# Designing a minibinder for a Parabacteroides distasonis ASCH domain protein

A tyrosine on one of the target's helices, flanked by two helices of the starting binder, was the landmark of this site. The target was an ASCH domain-containing protein from Parabacteroides distasonis, and the binder was a three-helix design of 63 residues.

Target sequence: MIKTVTLYPGRYAYICPCGHPYQVMTLYRKTSNVAVYCFACKQQTGKHIRIMDQNIDFAVNSNNKLNGTYFTALRLHDPIKYCVGNVLTVSVKQQPRGKAKIIKVNSFTIDKVNDYISCLDSGLKADEYKTIIKKTYSGKGINWDKQLLDFCLFEQIDKR

Starting binder: MKRRLTRRELRILRELEKQFAGDPDPDSPADRKVSRALREQLLLARENARRIWRILRKAIRGE

Here is the predicted structure of the unmutated complex.
């Protein structure tokens, strides 16, 4: 069964079952159940294609960090999305604000979140921030002893 | 306003640099950009809340 998702304007990353990665631009909000043509294997490969937006959304502008040229984010490990050089659309409550490029990533388990990281990223103490992270991803069955988080440093390159 | 960091703030900046898994190479333009970015973010944090400053000050003392 092909599931439908709501796509906001932006670039979406796909990985064909053959292993070939590619990206597709979505120009306007739509519902999608799209199989995507892969130039490497010459097939519509939608069954095993991973759909991933090139958007980083924030529930709030924590610590006003999105007002500066540079900001950090801490997200579940996703090395296709969170890699140096990748440009993401920045949004707050899914309202686009601009674009930012990842200039550095460090990956670690949640136990490495200390007061330096949490204060810079959220304005909270480490214990408070770790509790919020675990709550945000509750229901996913995450083993926090092994789950990597990606601590990303962004440079805003286009702000509205 | 002043864009200079105090000695304590410079120490905090060095700890933040360590959180990005590296010994920064001062001759590397990429590493200098990371250090500059963290400096700018720290300065923004300093302007926005005394609570943030208290948390960072306490963390540096606990070393």
């Amino acid at each position: 069964m092909i599931k439908t998702v709501t796509l906001y304007p932006g670039r979406y990353a796909y990985i064909c079952p053959c292993g070939h990665p590619y990206q597709v631009m979505t120009l306007y909000r739509k519902t999608s159940n799209v199989a995507v043509y892969c130039f490497a294997c010459k097939q519509q490969t939608g069954k095993h294609i991973r759909i991933m937006d090139q958007n980083i959304d924030f529930a709030v502008n924590s610590n006003n960090k999105l007002n500066g040229t540079y900001f950090t984010a801490l997200r579940l490990h996703d090395p296709i999305k969170y890699c140096v050089g990748n440009v993401l659309t920045v949004s707050v409550k899914q309202q686009p604000r601009g674009k930012a490029k990842i200039i550095k990533v460090n990956s670690f388990t949640i136990d490495k979140v200390n007061d330096y990281i949490s204060c810079l990223d959220s304005g909270l103490k480490a214990d408070e921030y770790k509790t919020i992270i675990k709550k945000t991803y509750s229901g996913k069955g995450i083993n926090w002893d092994k789950q990597l988080l990606d601590f990303c440093l962004f440079e805003q390159i286009d702000k509205r | 306003m002043k864009r200079r960091l105090t000695r304590r703030e410079l120490r905090i900046l060095r700890e933040l640099e360590k959180q990005f898994a590296g010994d920064p190479d001062p001759d590397s333009p990429a590493d200098r950009k990371v250090s500059r970015a963290l400096r700018e973010q720290l300065l923004l944090a300093r302007e926005n809340a005394r609570r943030i400053w208290r948390i960072l000050r306490k963390a540096i003392r606990g070393e």

All structures and changes in binding described here were computed, and none was checked by measurement.

Binder helices 1 and 3 met that tyrosine, target Y116. Helix 2 and the loop before it lay across target strands bearing Y70, F151 and L153. Each variant was built on the working design, the best so far, and compared with it. Mutations always refer to the binder.

## Around target Y116 and the neighbouring strands

The first variant was E15W/F20S. Binder E15 had rested on target Y116, and F20 on target K104, F151, C152 and L153. The result was predicted to be a far looser binder than the starting design. No reliable bound structure emerged. Serine probably left the hydrophobic patch uncovered, though the bulky tryptophan may have contributed.

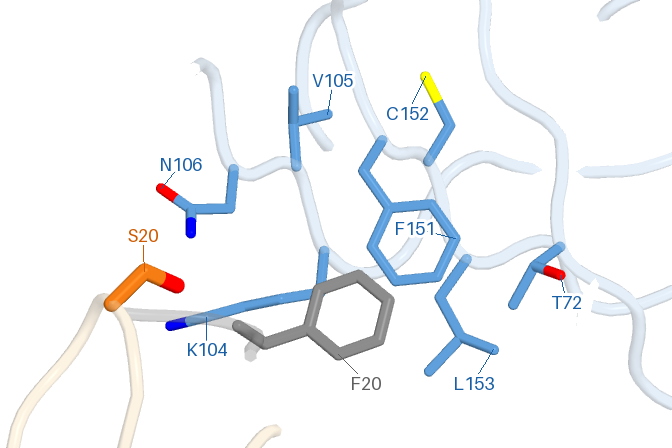
F20S overlaid on the earlier pose near target F151 and L153, with the old side chain gray, the new one orange and target residues blue. Dashes in these pictures mark polar contacts in a single prediction; the text counts only contacts that most of the models share.

In helix 3, I52A/L56M replaced an isoleucine touching target N63, C119 and G123 and a leucine touching target Y116 and C119. Carrying these, the binder was predicted to bind better and became the working design. Both new residues contacted target C119, and binder Q19 reached target F151. A smaller residue at 52 may have let the helix settle, but the mutations were not separated.

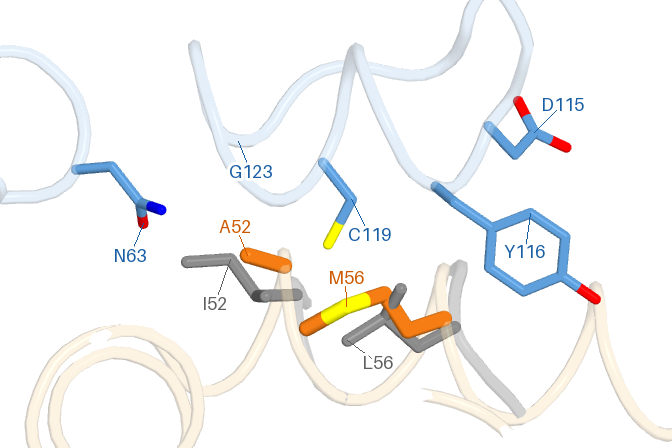
I52A/L56M beside target N63, Y116, C119 and G123.

E15Q/A30E altered the glutamate on target Y116 and an alanine with no lasting target contact. In this variant the modelled interaction was strengthened, and both mutations were kept. Q15 stayed on the tyrosine, E30 remained off the interface, and binder Q41 gained a hydrogen bond to the target T72 backbone. A neutral amide may suit the aromatic ring better than a carboxylate.

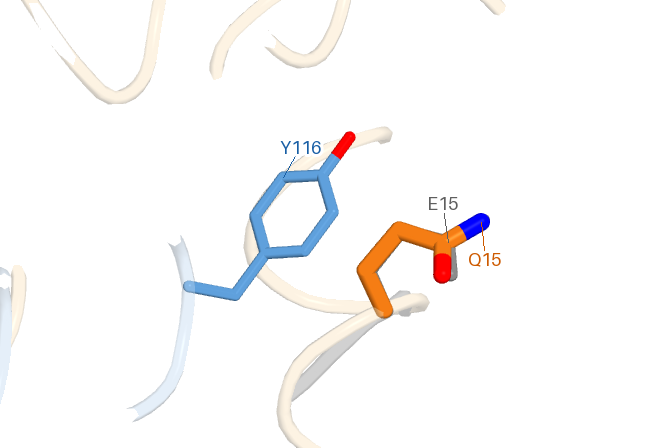
E15Q next to target Y116.

Binder I12 and L16 both lay against target Y116, with L16 also on target L120. Following I12V/L16H, the complex was predicted to be far less stable. The binder had no dependable placement. A shorter side chain and a more polar one plausibly eroded the hydrophobic cover around the tyrosine.

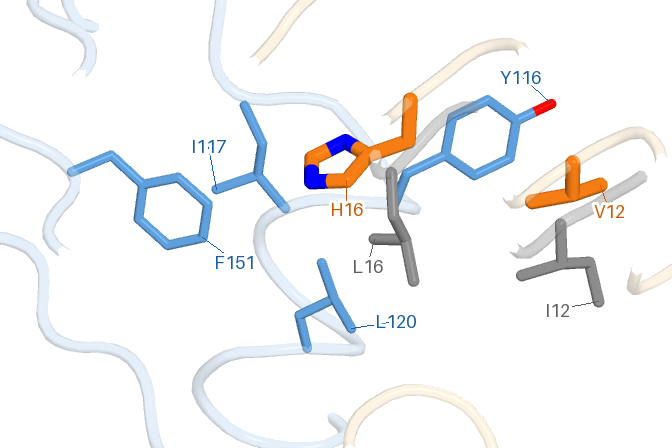
I12V/L16H near target Y116, I117, L120 and F151.

I12K/A37N changed the same isoleucine, along with an alanine nestled against target Y70 and L153. In short, much worse binding was expected. The bound arrangement was uncertain. Both mutations put polar groups at largely nonpolar contacts, so either could have been responsible.

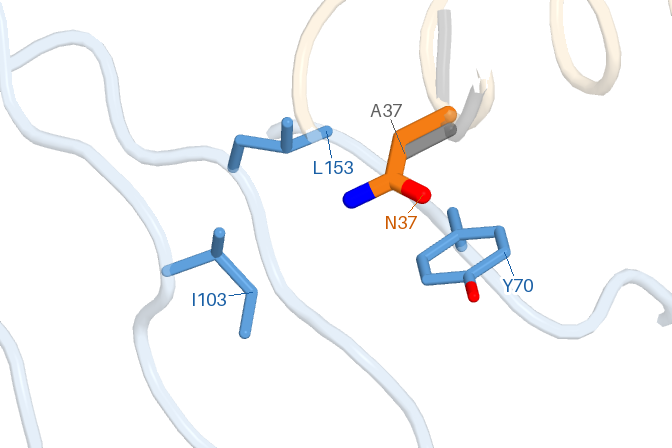
A37N by target Y70, I103 and L153.

Next evaluated was F20Y/E40D, at the phenylalanine on the target's F151 patch and a glutamate against target Y70. The prediction was a looser binder than the working design. Y20 kept the old contacts and added target V105, while D40 still touched the tyrosine. The contacts did not explain the loss, though burying a hydroxyl can be costly.

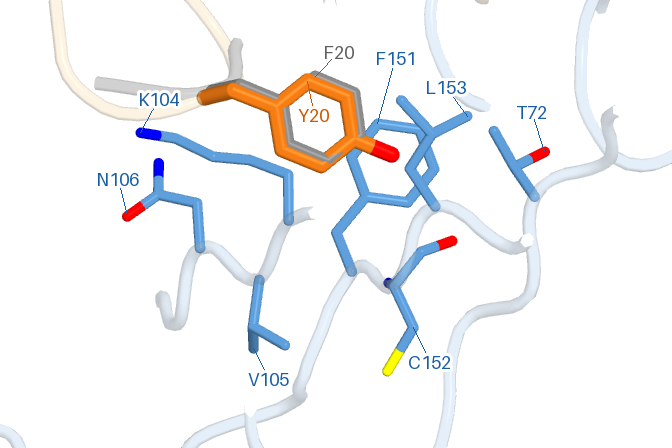
F20Y among target K104, V105, F151, C152 and L153.

Q15Y/K33Y replaced the glutamine on target Y116 and a lysine that touched target I103, lay near target K101 and formed a salt bridge with target E155. With both tyrosines, the binder was predicted to bind far worse. Y15 hydrogen-bonded to target N114 and Y33 to target E155, but the binder shifted and its L16 left target Y116. The new bonds apparently could not offset that shift and the lost charge pair.

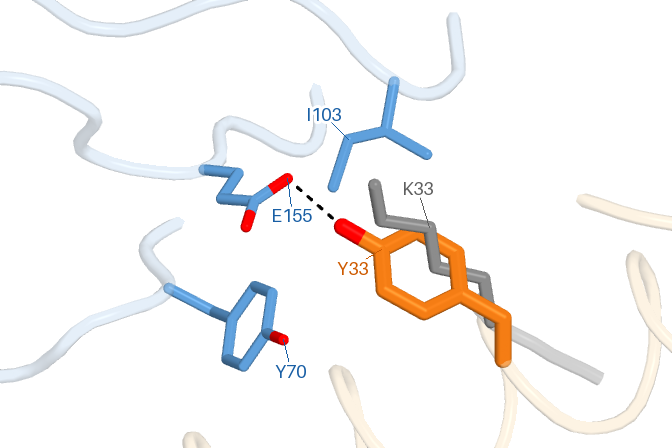
K33Y beside target Y70, I103 and E155.

Q15L/A37K revisited the binder residues on target Y116 and on target Y70 and L153, respectively. In this variant the computed interaction was greatly weakened. No convincing complex formed in the model. As with asparagine earlier, position 37 may have lacked room for a larger, polar residue, although neither was tested alone.

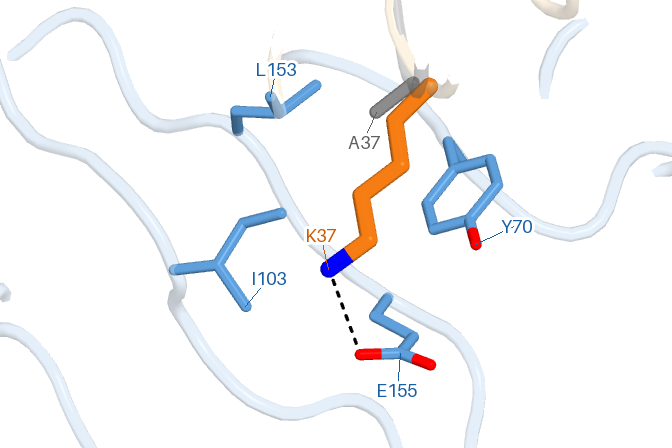
A37K near target Y70, I103, L153 and E155.

Binder Q19 had hydrogen-bonded to target N114 and, through a backbone contact, N106, while touching target I117 and F151; binder E63 had lain against and hydrogen-bonded to target Y116. Following Q19A/E63Q, the complex was predicted to be more stable, and both mutations were carried forward. A19 lost only the N114 bond, and Q63 kept its bond to the tyrosine. Alanine may have suited the nonpolar neighbours, or removing the terminal residue's side-chain charge may have helped.

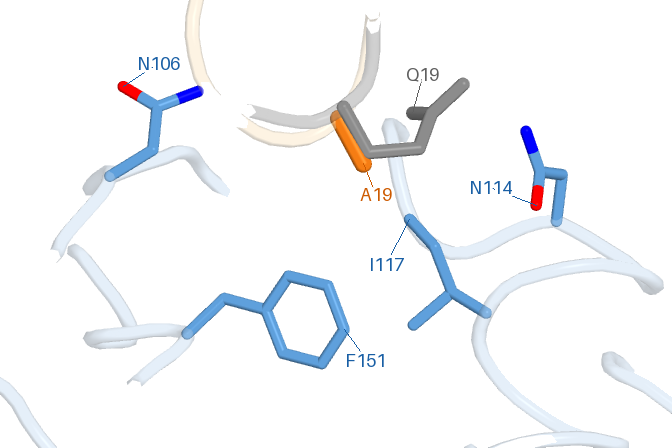
Q19A beside target N106, N114, I117 and F151.

## Helix 2, its flanking loops and the target N63 edge

L16Y/L44E exchanged leucines that rested on target Y116 and L120 and on target K65, respectively. The short version was a prediction of far worse binding. Y16 kept its partners, but E44 turned to target G68 and the T69 backbone rather than pairing with the lysine. Binder V34 and A37 lost target L153, suggesting that helix 2 had been unseated.

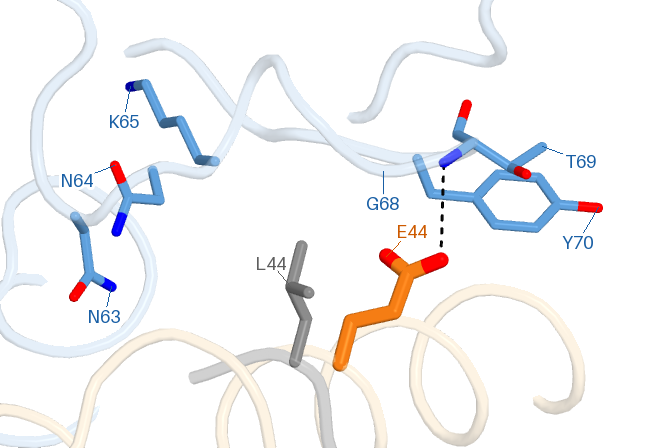
L44E near target K65, G68, T69 and Y70.

E40Q/A52F was evaluated next, changing the glutamate on target Y70 and the alanine now against target C119 and G123. It gave a looser binder in the prediction. Q40 held its contact, but F52 touched only C119, and binder I60 came away from target Y116. The large ring may have propped helix 3 off the surface.

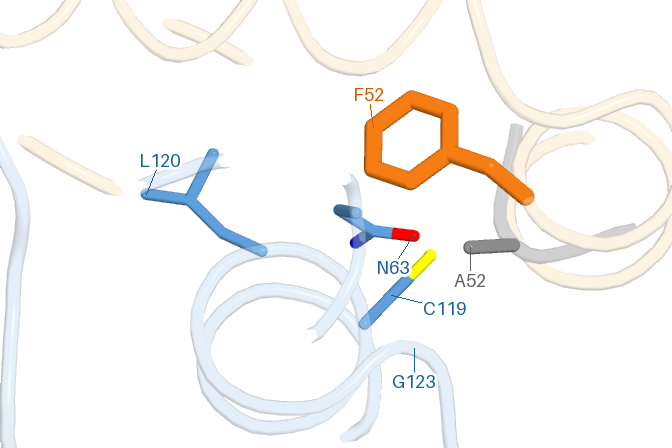
A52F beside target N63, C119, L120 and G123.

A49N altered a lone alanine that touched target N63 from the loop before helix 3. Carrying it, the binder was expected to bind better and became the working design. N49 hydrogen-bonded to target N63, and binder K33, L42 and L44 gained contacts with target Y70, L120 and N64, respectively. This gain belonged to a single mutation, probably because pairing the amides steadied this edge.

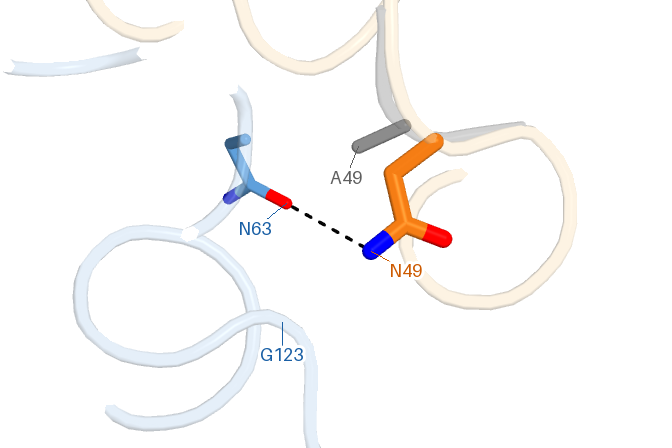
A49N with target N63 and G123.

R8Q/K33R changed an arginine with no persistent target contact and the lysine spanning target Y70, I103 and E155. In this variant the predicted interaction was weakened. Q8 stayed clear of the target, while R33 lost Y70 and the salt bridge and approached positively charged target K101. Position 33 was thus the likelier cause.

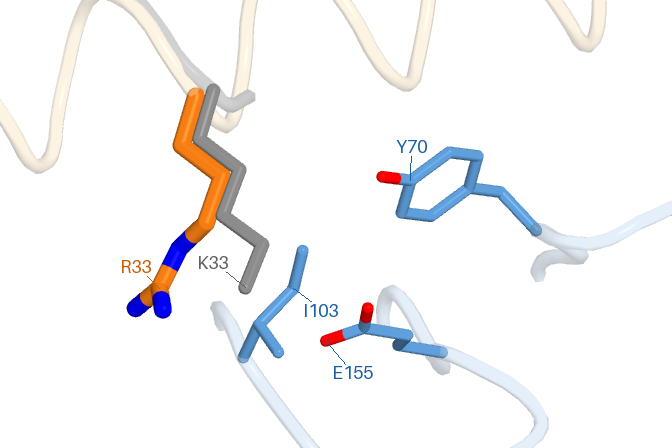
R33 from K33R beside target Y70, I103 and E155.

Binder F20 by now covered target T72, K104, V105 and F151 through L153, whereas L38 only grazed target T72, L120 and L153. Following F20I/L38W, the modelled complex was much less stable. W38 made fuller contact, but I20 reached only target N106 and F151, and binder A19 lost its partners. Added bulk at 38 apparently could not replace the ring at 20, and may itself have displaced the loop.

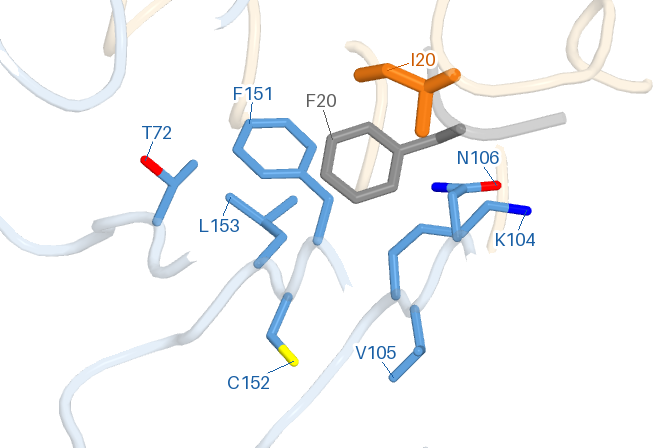
F20I near target K104, N106, F151 and L153.

K33R/I60E changed the lysine paired with target E155 and an isoleucine lying on target Y116. In brief, far worse binding was predicted. R33 retained only target I103, and E60 kept a backbone hydrogen bond to Y116 but no longer packed against it. Losing nonpolar cover there probably compounded the arginine's effect.

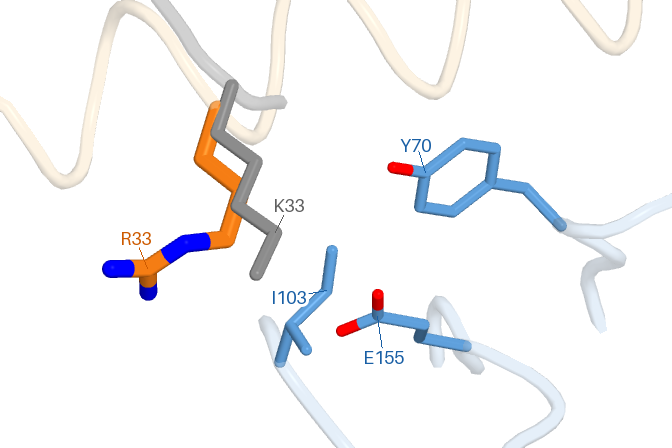
K33R with target Y70, I103 and E155.

K33R was then evaluated alone, replacing the lysine on target Y70, I103 and E155. The outcome was a binder predicted to be looser than the working design. This time the salt bridge survived, but R33 lay near target K101. In every arginine variant, position 33 lost target Y70 and binder L44 lost target N64, which suggested a problem of shape beyond charge pairing.

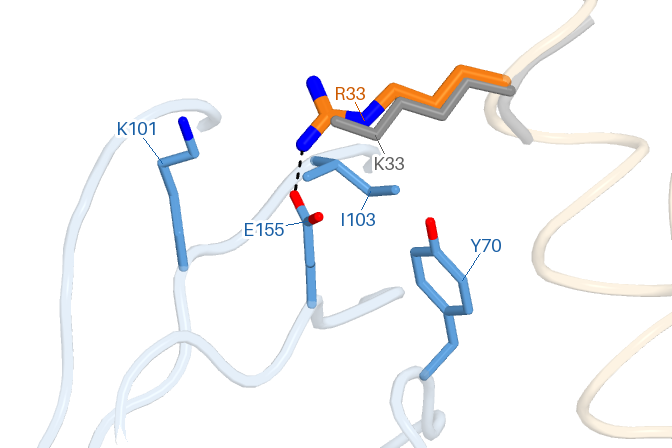
K33R among target Y70, K101, I103 and E155.

A21P/A52F replaced a loop alanine touching target N106 and the alanine on target C119 and G123. Carrying the pair, the binder was predicted to bind far worse. P21 stayed on N106, F52 again lost G123, and binder F20 slipped off target T72 and C152. Crowding at 52 or a stiffer loop could have been the cause.

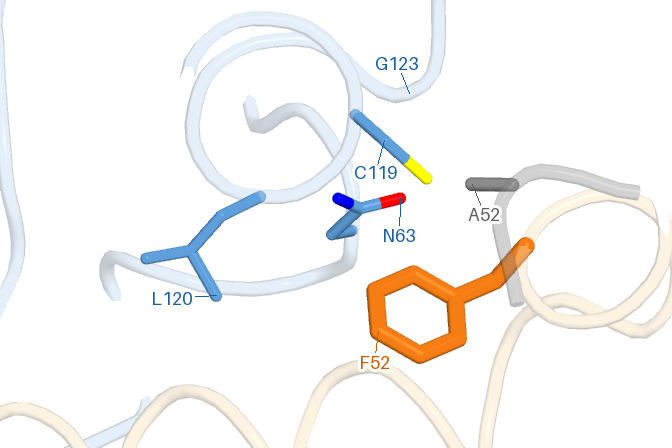
A52F near target N63, C119, L120 and G123.

A21P/E40L combined the same change beside target N106 with one at the glutamate on target Y70. In this variant the predicted interaction was roughly preserved, and the working design stayed unchanged. Both residues kept their partners, although binder F20 again lost target T72 and C152. Proline therefore seemed tolerable, pointing to F52 as the main problem before, unless L40 masked a cost.

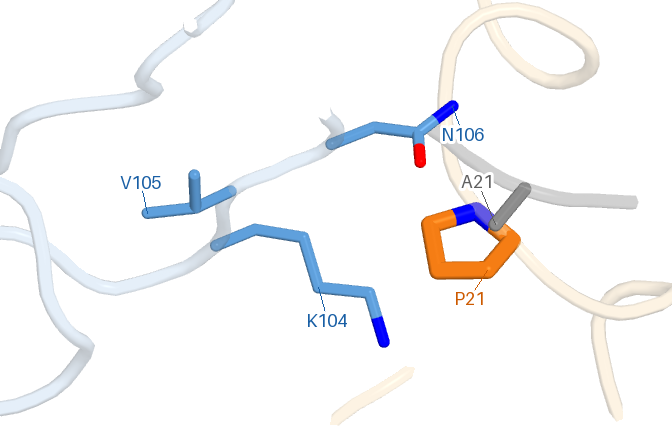
A21P beside target K104, V105 and N106.

L16Y/Q41D changed the leucine on target Y116 and L120 and a glutamine that touched target K65 and F71 and hydrogen-bonded to target T72 and the L120 backbone. Following these mutations, the complex was computed to be far less stable. D41 touched only target Y70 and L120, without the hydrogen bonds. Aspartate is shorter and cannot donate them, though Y16, present in an earlier large loss, may have shared the blame.

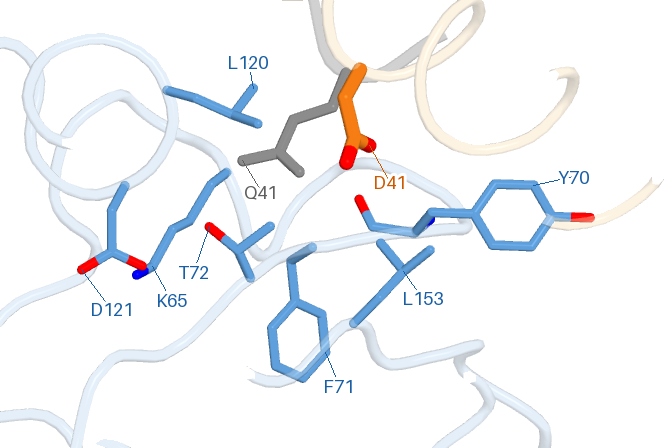
Q41D near target K65, F71, T72 and L120.

## The whole interface

The best design carried E15Q/Q19A/A30E/A49N/I52A/L56M/E63Q. It was predicted to bind far better than the start, with a confidently modelled interface.

Final binder: MKRRLTRRELRILRQLEKAFAGDPDPDSPEDRKVSRALREQLLLARENNRRAWRIMRKAIRGQ

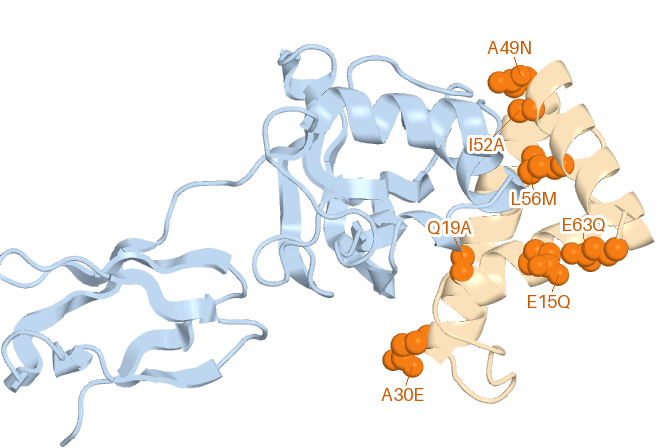
The final complex, with the target pale blue, the binder pale orange and side chains that differ from the start as orange spheres.

Since most mutations came in pairs, the preferences below are largely inferred. The predictions favored surrounding target Y116 with aliphatic side chains at binder 12, 16 and 60 and neutral amides at 15 and 63. On the target's strands, they favored phenylalanine at binder 20 over F151 and L153, alanine at 19 and 37, and lysine at 33 between Y70 and E155. Glutamine at binder 41 supplied hydrogen bonds to target T72 and L120, beside a leucine at 44. Asparagine at binder 49 paired with target N63, while alanine at 52 and methionine at 56 fitted against target C119.

The predictions argued against arginine at binder 33, aromatic bulk at 15, 16 or 52, larger polar residues at 37, and acidic residues at 41, 44 or 60. None of the replacements tried for F20 came in a variant that matched it.